# Changing a minibinder against a WXG100 family protein

The target was a WXG100 family type VII secretion target from Actinomycetes.

Target sequence: MAVGGELATLRDLHKTLDTSAQEIEKVSGDVDKSVQSTVWTGTNAEKFRDAWQTFKPTLTPKLVEAMNEAKEDIKMQHNNLAAATGESDRI

Starting minibinder: MSKELRRNLRRLVQKIPDIIISAAGDNVELQADARKAVEAAAKDDPETDAEFDAAIEAFFIRYKENQEALQ

Structure prediction before any mutation:
Amino acid sequence: MAVGGELATLRDLHKTLDTSAQEIEKVSGDVDKSVQSTVWTGTNAEKFRDAWQTFKPTLTPKLVEAMNEAKEDIKMQHNNLAAATGESDRI
Amino acid sequence: MSKELRRNLRRLVQKIPDIIISAAGDNVELQADARKAVEAAAKDDPETDAEFDAAIEAFFIRYKENQEALQ
């Protein structure tokens, strides 16, 4: 793979990670709002709401933060490679 | 379960199926529930609403029970 192709691959990965992190945040927020706002009562509804609250922290600290960290690593790899090979393109 | 909540849970599972597959870990019953929820969500068909609701409700309730047992 030529250097230009490798830079394009890193740029695509950076965008994918950024888009995916944003989608996760949006979807988890939408679920969280609907869990709190919907009229759904009874023992199973209470159990589900409790379970969602236990599950919800795994979306932000484990997945989204890891994706943002990976995104920053890819940005650094791209920009270092561009600098090393005389390319001016930066992300 | 309300239509709004189901739709948002379908979106979660459709877009990021690994979120519940990974949360199942080595627990066979959680893995089965997660698989059923992912398969129902992928069809994106109202005929699978009951199947999806059953699987995703079972998954989250069992997930909470499993977490409590680890404490």

All structures and binding outcomes here are computed predictions, not measurements.

## 1. I61→N

The first change, I61→N in the binder's fourth helix, was computed to be favorable. Isoleucine had rested against target K47, whereas asparagine only grazed K47, F48 and A51. Elsewhere, binder I16, E57 and F59 picked up target L59, F48 and F55, respectively, while binder A23 left target F55 and E57 left W40. The benefit may have come from this resettling, since asparagine's own contacts did not explain it. The candidate became the incumbent, the design to be changed next.

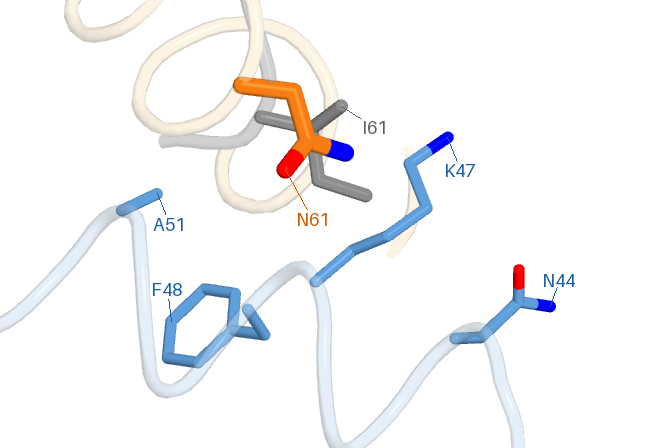
I61→N beside target N44, K47, F48 and A51, with the old side chain in gray, the new one in orange and target residues in blue. These views use one predicted model apiece and draw its polar contacts as dashes; the description keeps to bonds found in a majority of the models.

## 2. L12→F and Y63→W

With L12→F and Y63→W together, predicted binding was reduced. In the first helix, phenylalanine kept leucine's contacts with target V27, V31 and W52 but exchanged L59 for S28 and F55. Tryptophan, like tyrosine, lay against target T54 and F55. Binder E68 also came near the like-charged target D50. The larger side chains may have shifted the fit, but neither could be blamed individually, and both were dropped.

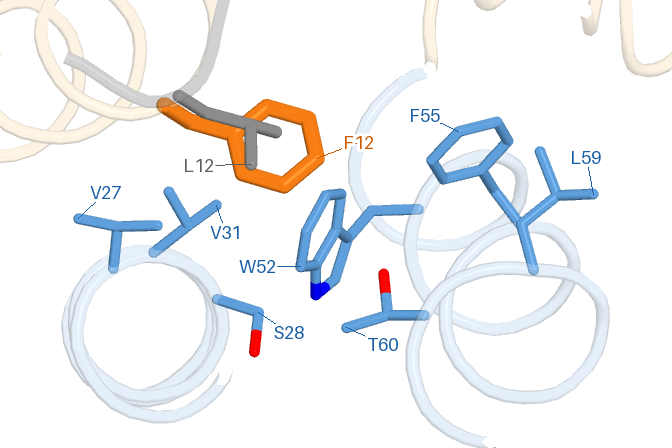
L12→F among target V27, S28, V31, W52, F55 and L59.

## 3. N8→P

The N8→P candidate scored far below the incumbent. From the first helix, asparagine had hydrogen-bonded to the backbone of target D30 and to S34. Proline still touched D30 and V31 but formed neither bond, and the salt bridge between binder K15 and target E23 also disappeared. Losing asparagine's bonds was a likely cost, perhaps compounded by proline's tendency to distort helices.

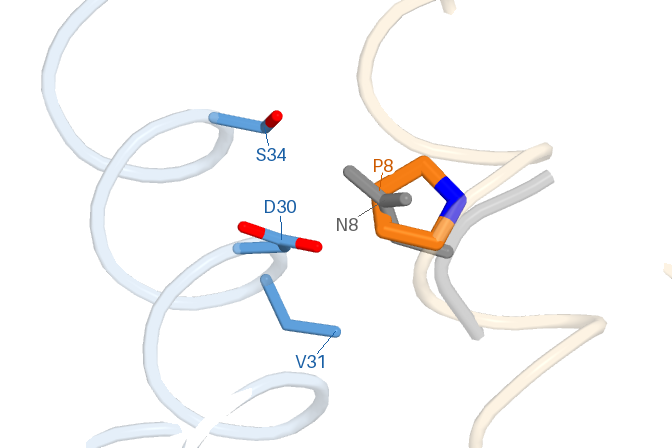
N8→P next to target D30, V31 and S34.

## 4. R11→W

R11→W was predicted to be very harmful. Arginine, also in the first helix, had lain against target V27 and formed a salt bridge with D30. The tryptophan candidate could not be placed reliably on the target, so its contacts were unknown. A rigid, neutral ring was plausibly a poor substitute for a flexible chain ending in a positive charge.

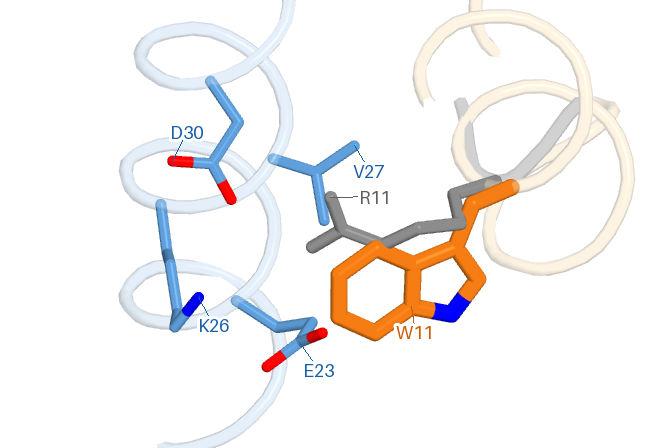
R11→W near target E23, K26, V27 and D30.

## 5. E4→S

The modelled interface deteriorated with E4→S, near the start of the first helix. Glutamate had leaned on target S34, which the shorter serine hardly reached. Side-chain length may have mattered here, as may serine's weaker preference for helices. The incumbent kept E4.

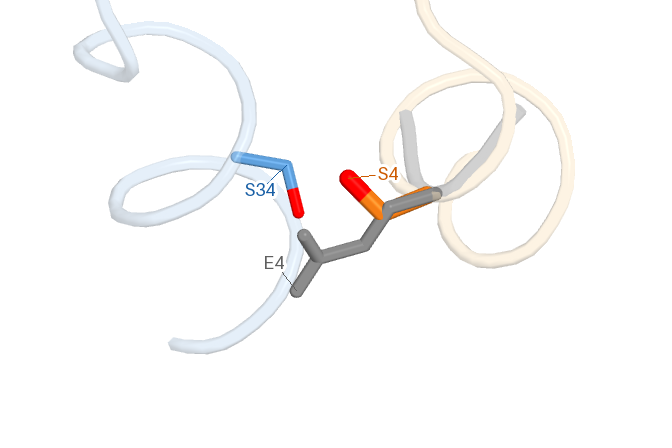
E4→S opposite target S34.

## 6. K64→R

K64→R, in the fourth helix, was computed to be unfavorable. Lysine had stretched across target D50, A51 and T54, forming a salt bridge with D50. Arginine preserved that bridge and the A51 contact but lost T54. Matching the charge was apparently not enough, and the way the side chain lay along the target helix probably counted too.

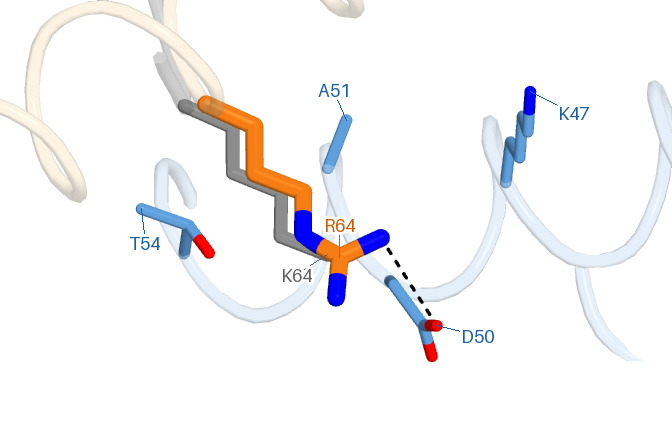
K64→R alongside target K47, D50, A51 and T54.

## 7. F60→M

Predicted binding improved with F60→M. From the fourth helix, methionine met the same aromatic target residues as phenylalanine had: F48, W52 and F55. Binder S2 also gained target V39, and binder E57 regained W40. A flexible, sulfur-containing chain may have settled among the rings more easily than another rigid ring could. This candidate became the incumbent, carrying N61 and M60.

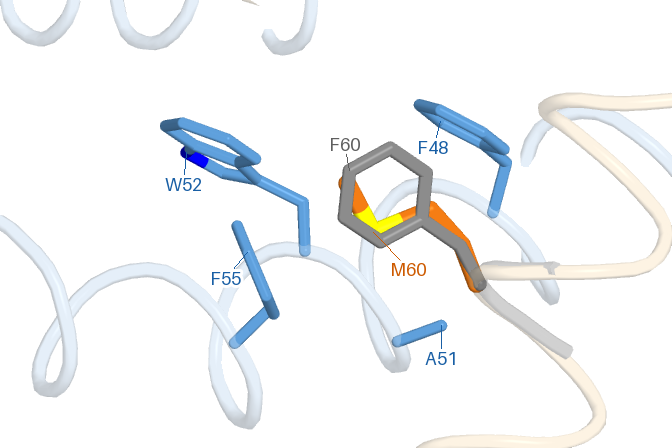
F60→M among target F48, A51, W52 and F55.

## 8. L9→F

The L9→F candidate scored below the new incumbent. In the first helix, phenylalanine retained leucine's contacts with target V31 and F48 and extended to W52. Other contacts shifted, with some gains, but binder S2 left target V39 and binder K64 left T54. The extra bulk may have displaced its neighbors, a reminder that touching more of the target need not mean fitting it better.

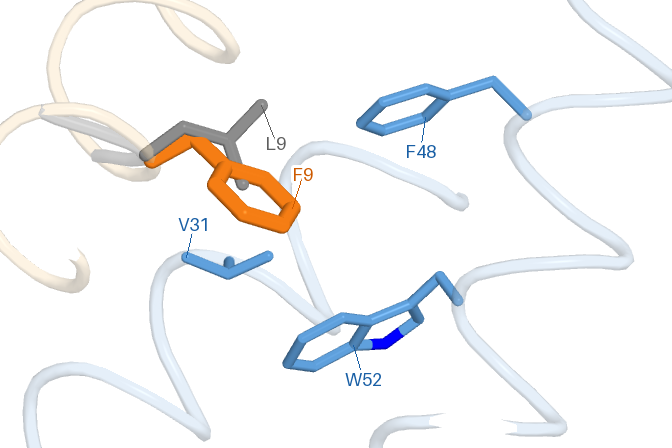
L9→F facing target V31, F48 and W52.

## 9. N8→V

N8→V was computed to be strongly unfavorable. No trustworthy bound arrangement emerged, so any explanation rested on chemistry. Valine's side chain cannot reproduce asparagine's hydrogen bonds to the target's D30 backbone and S34. Proline had shared that limitation, which suggested that the polar amide was important, although both replacements also suit helices poorly.

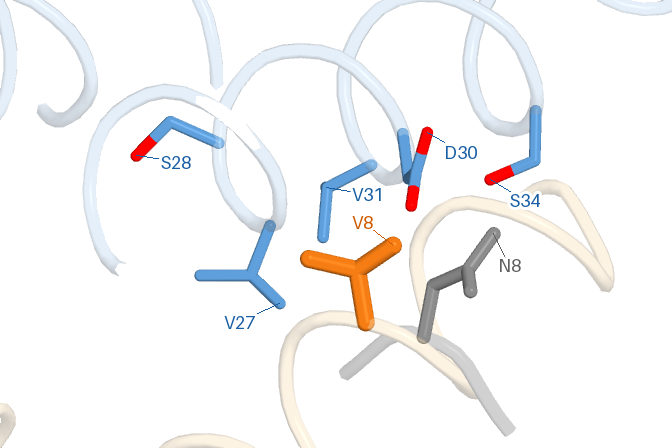
N8→V, laid onto the earlier design's pose, near target V27, S28, D30, V31 and S34.

## 10. L5→Q and R11→I

Predicted binding fell sharply when L5→Q was combined with R11→I. In the incumbent's first helix, L5 nestled against target S34, V35 and W40, while R11 touched V27 and paired with D30, despite the nearby positive charge of target K26. The candidate's position on the target was too uncertain for contacts to be read. Putting a polar group into a largely hydrophobic site and removing a salt bridge could each have contributed.

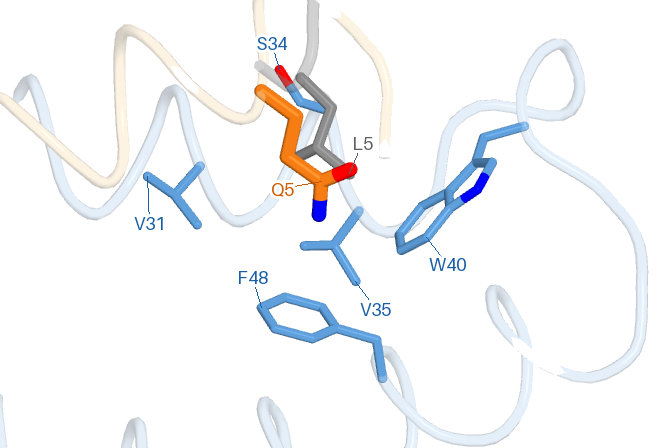
L5→Q near target V31, S34, V35, W40 and F48.

## 11. E57→A and K64→F

The pairing of E57→A and K64→F, both in the fourth helix, was predicted to be harmful. Glutamate had reached target W40 and F48, whereas alanine only brushed F48. Phenylalanine covered target D50, A51 and T54 as lysine had, but offered no charge to complement D50. Either the shortened side chain or the missing charge might have been responsible, and neither change was kept.

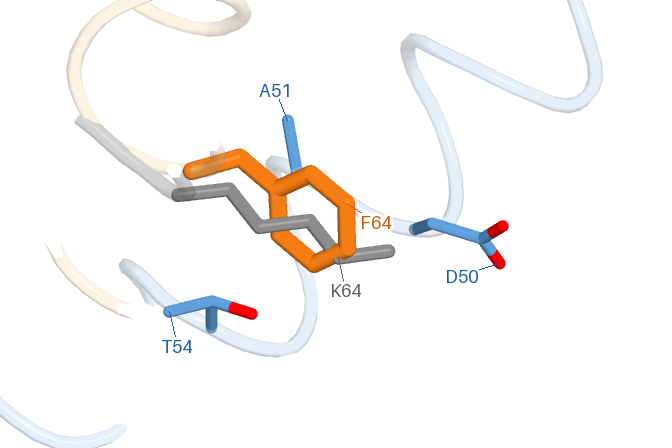
K64→F against target D50, A51 and T54.

## 12. E57→H

With E57→H, predicted binding was essentially unchanged. Histidine maintained glutamate's contacts with target W40 and F48, while binder I56 gained F48 and binder S2 lost target V39. The position therefore seemed not to require a negative charge, at least when the side chain could still reach both rings. With no clear gain, the incumbent stayed.

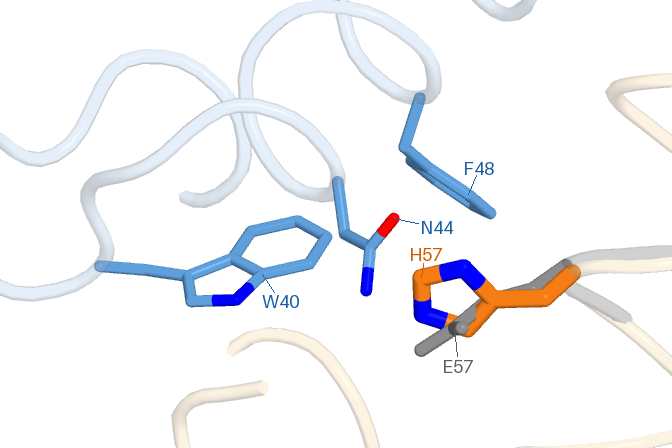
E57→H beside target W40, N44 and F48.

## 13. K64→E

Reversing a charge with K64→E made the modelled interface deteriorate. Glutamate hydrogen-bonded to the backbone of target A51, but it lost T54 and placed an acidic side chain against target D50. The new bond apparently did not compensate. As with arginine, the lost T54 contact may have mattered, this time with charge repulsion added.

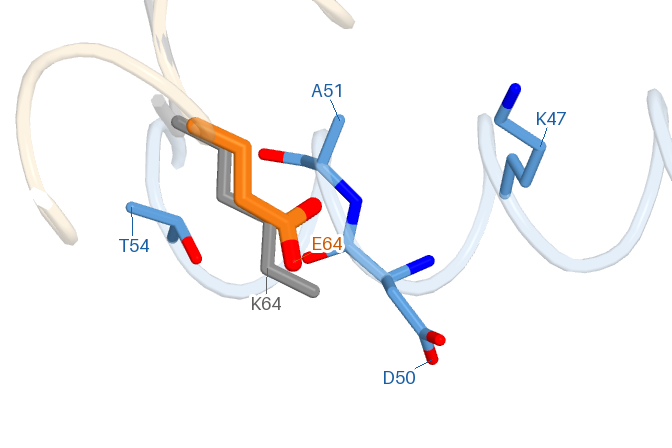
K64→E near target K47, D50, A51 and T54.

## 14. L5→S

On its own, L5→S was predicted to be severely harmful. Serine formed a hydrogen bond to the backbone of target S34 but gave up leucine's hydrophobic contact with V35 and W40. Binder S2 and E57 also came away from target V39 and W40, respectively. Leucine thus appeared to anchor this end of the interface in a way that a small polar residue could not.

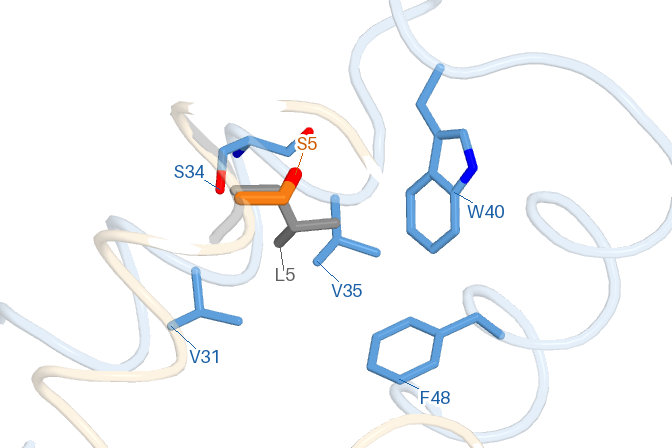
L5→S facing target V31, S34, V35, W40 and F48.

## 15. L5→V and R11→I

A candidate with L5→V and R11→I scored well below the incumbent, by a large margin. Valine still touched target S34, V35 and W40, and isoleucine still touched V27, but the salt bridge to target D30 was gone. Binder S2 and E57 again lost target V39 and W40. The missing bridge may have hurt, as may the shorter valine or having two β-branched residues in one helix. These effects could not be separated.

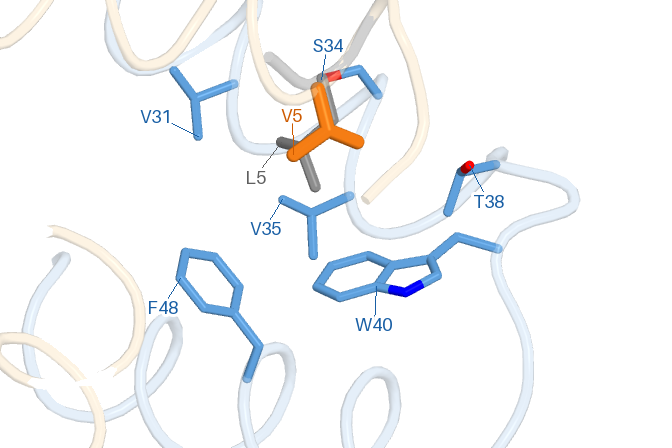
L5→V among target V31, S34, V35, T38, W40 and F48.

## 16. K15→L and I19→F

Together, K15→L and I19→F were computed to be favorable. At the end of the first helix, leucine gave up lysine's salt bridge with target E23 but stayed against that residue and added I24. In the second helix, isoleucine had touched target L63, and phenylalanine spread over T58, L59 and L63, while binder I16 lost L59. Broader hydrophobic coverage probably outweighed the lost bridge, though the credit belonged to the pair. Both changes entered the incumbent.

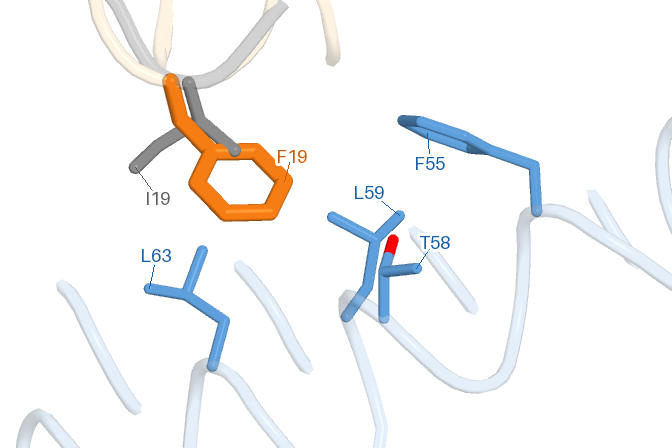
I19→F beside target F55, T58, L59 and L63.

## 17. E4→R and F19→Y

The combination of E4→R and F19→Y was predicted to be harmless, scoring about level with the incumbent. Arginine made only glancing contact with target S34, where glutamate had rested. Tyrosine kept target L59 and L63 and hydrogen-bonded to T58, including its backbone. Both changes may have been neutral, or a gain at one position may have masked a loss at the other. Neither was carried forward.

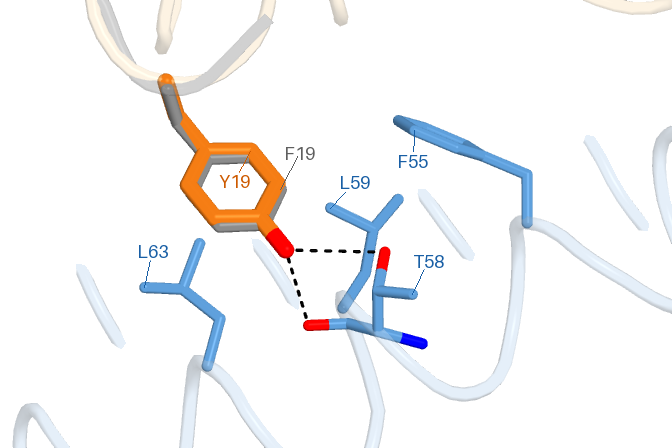
F19→Y next to target F55, T58, L59 and L63.

## 18. L15→N

Predicted binding was greatly reduced by L15→N. Asparagine lost leucine's contacts with target E23 and I24 and scarcely reached V27. Nearby, binder L12, F19 and I20 left target L59, T58 and F55, respectively, and new contacts elsewhere did not make up the difference. Unlike leucine or the earlier lysine, asparagine probably lacked the hydrocarbon length to cover this surface.

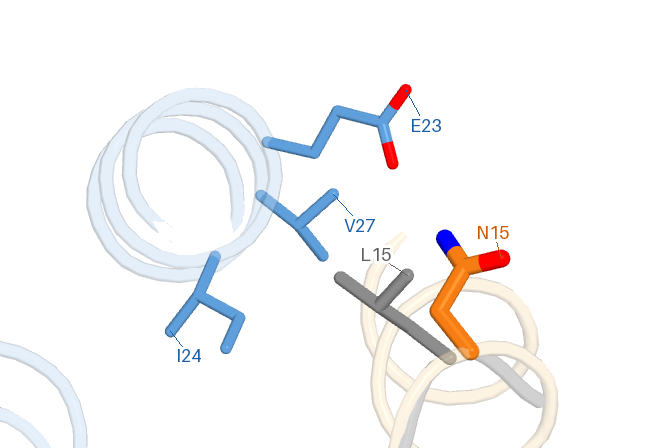
L15→N near target E23, I24 and V27.

## The final design and what the predictions favor

The best design was candidate 16, which carried K15→L, I19→F, F60→M and I61→N. It scored far above the starting design, and its interface was modelled with confidence.

Final sequence: MSKELRRNLRRLVQLIPDFIISAAGDNVELQADARKAVEAAAKDDPETDAEFDAAIEAFMNRYKENQEALQ

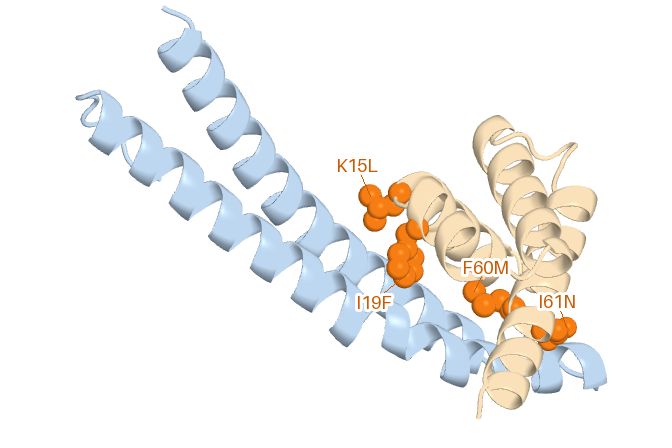
The final complex, with the target in pale blue, the binder in pale orange and the side chains that differ from the start as orange spheres.

The predictions favored a hydrophobic core of carefully sized side chains. Binder L5 covered target V35 and W40, L9 met V31 and F48, and L12 lay against V27, V31, W52 and L59. Flexible M60 was preferred to phenylalanine among target F48, W52 and F55. Binder L15 and an aromatic residue at position 19 extended the interface over target I24, L59 and L63.

Around that core, the predictions favored specific polar residues: N8 to hydrogen-bond with target D30 and S34, and K64 to lie along D50, A51 and T54. Every candidate lacking binder R11 fared much worse, although the final model showed it touching target V27 without the earlier D30 salt bridge. Binder position 57 accepted glutamate or histidine, glutamate beat serine at position 4, and asparagine beat isoleucine at position 61.

The choices to avoid, by these predictions, were small polar residues at binder positions 5 and 15, proline or valine at 8, tryptophan at 11, and arginine or glutamate at 64. Extra aromatic bulk was also disfavored at position 9, and at 12 and 63 when tried together. A new hydrogen bond did not make up for lost hydrophobic contact at position 5, nor for a reversed charge at position 64.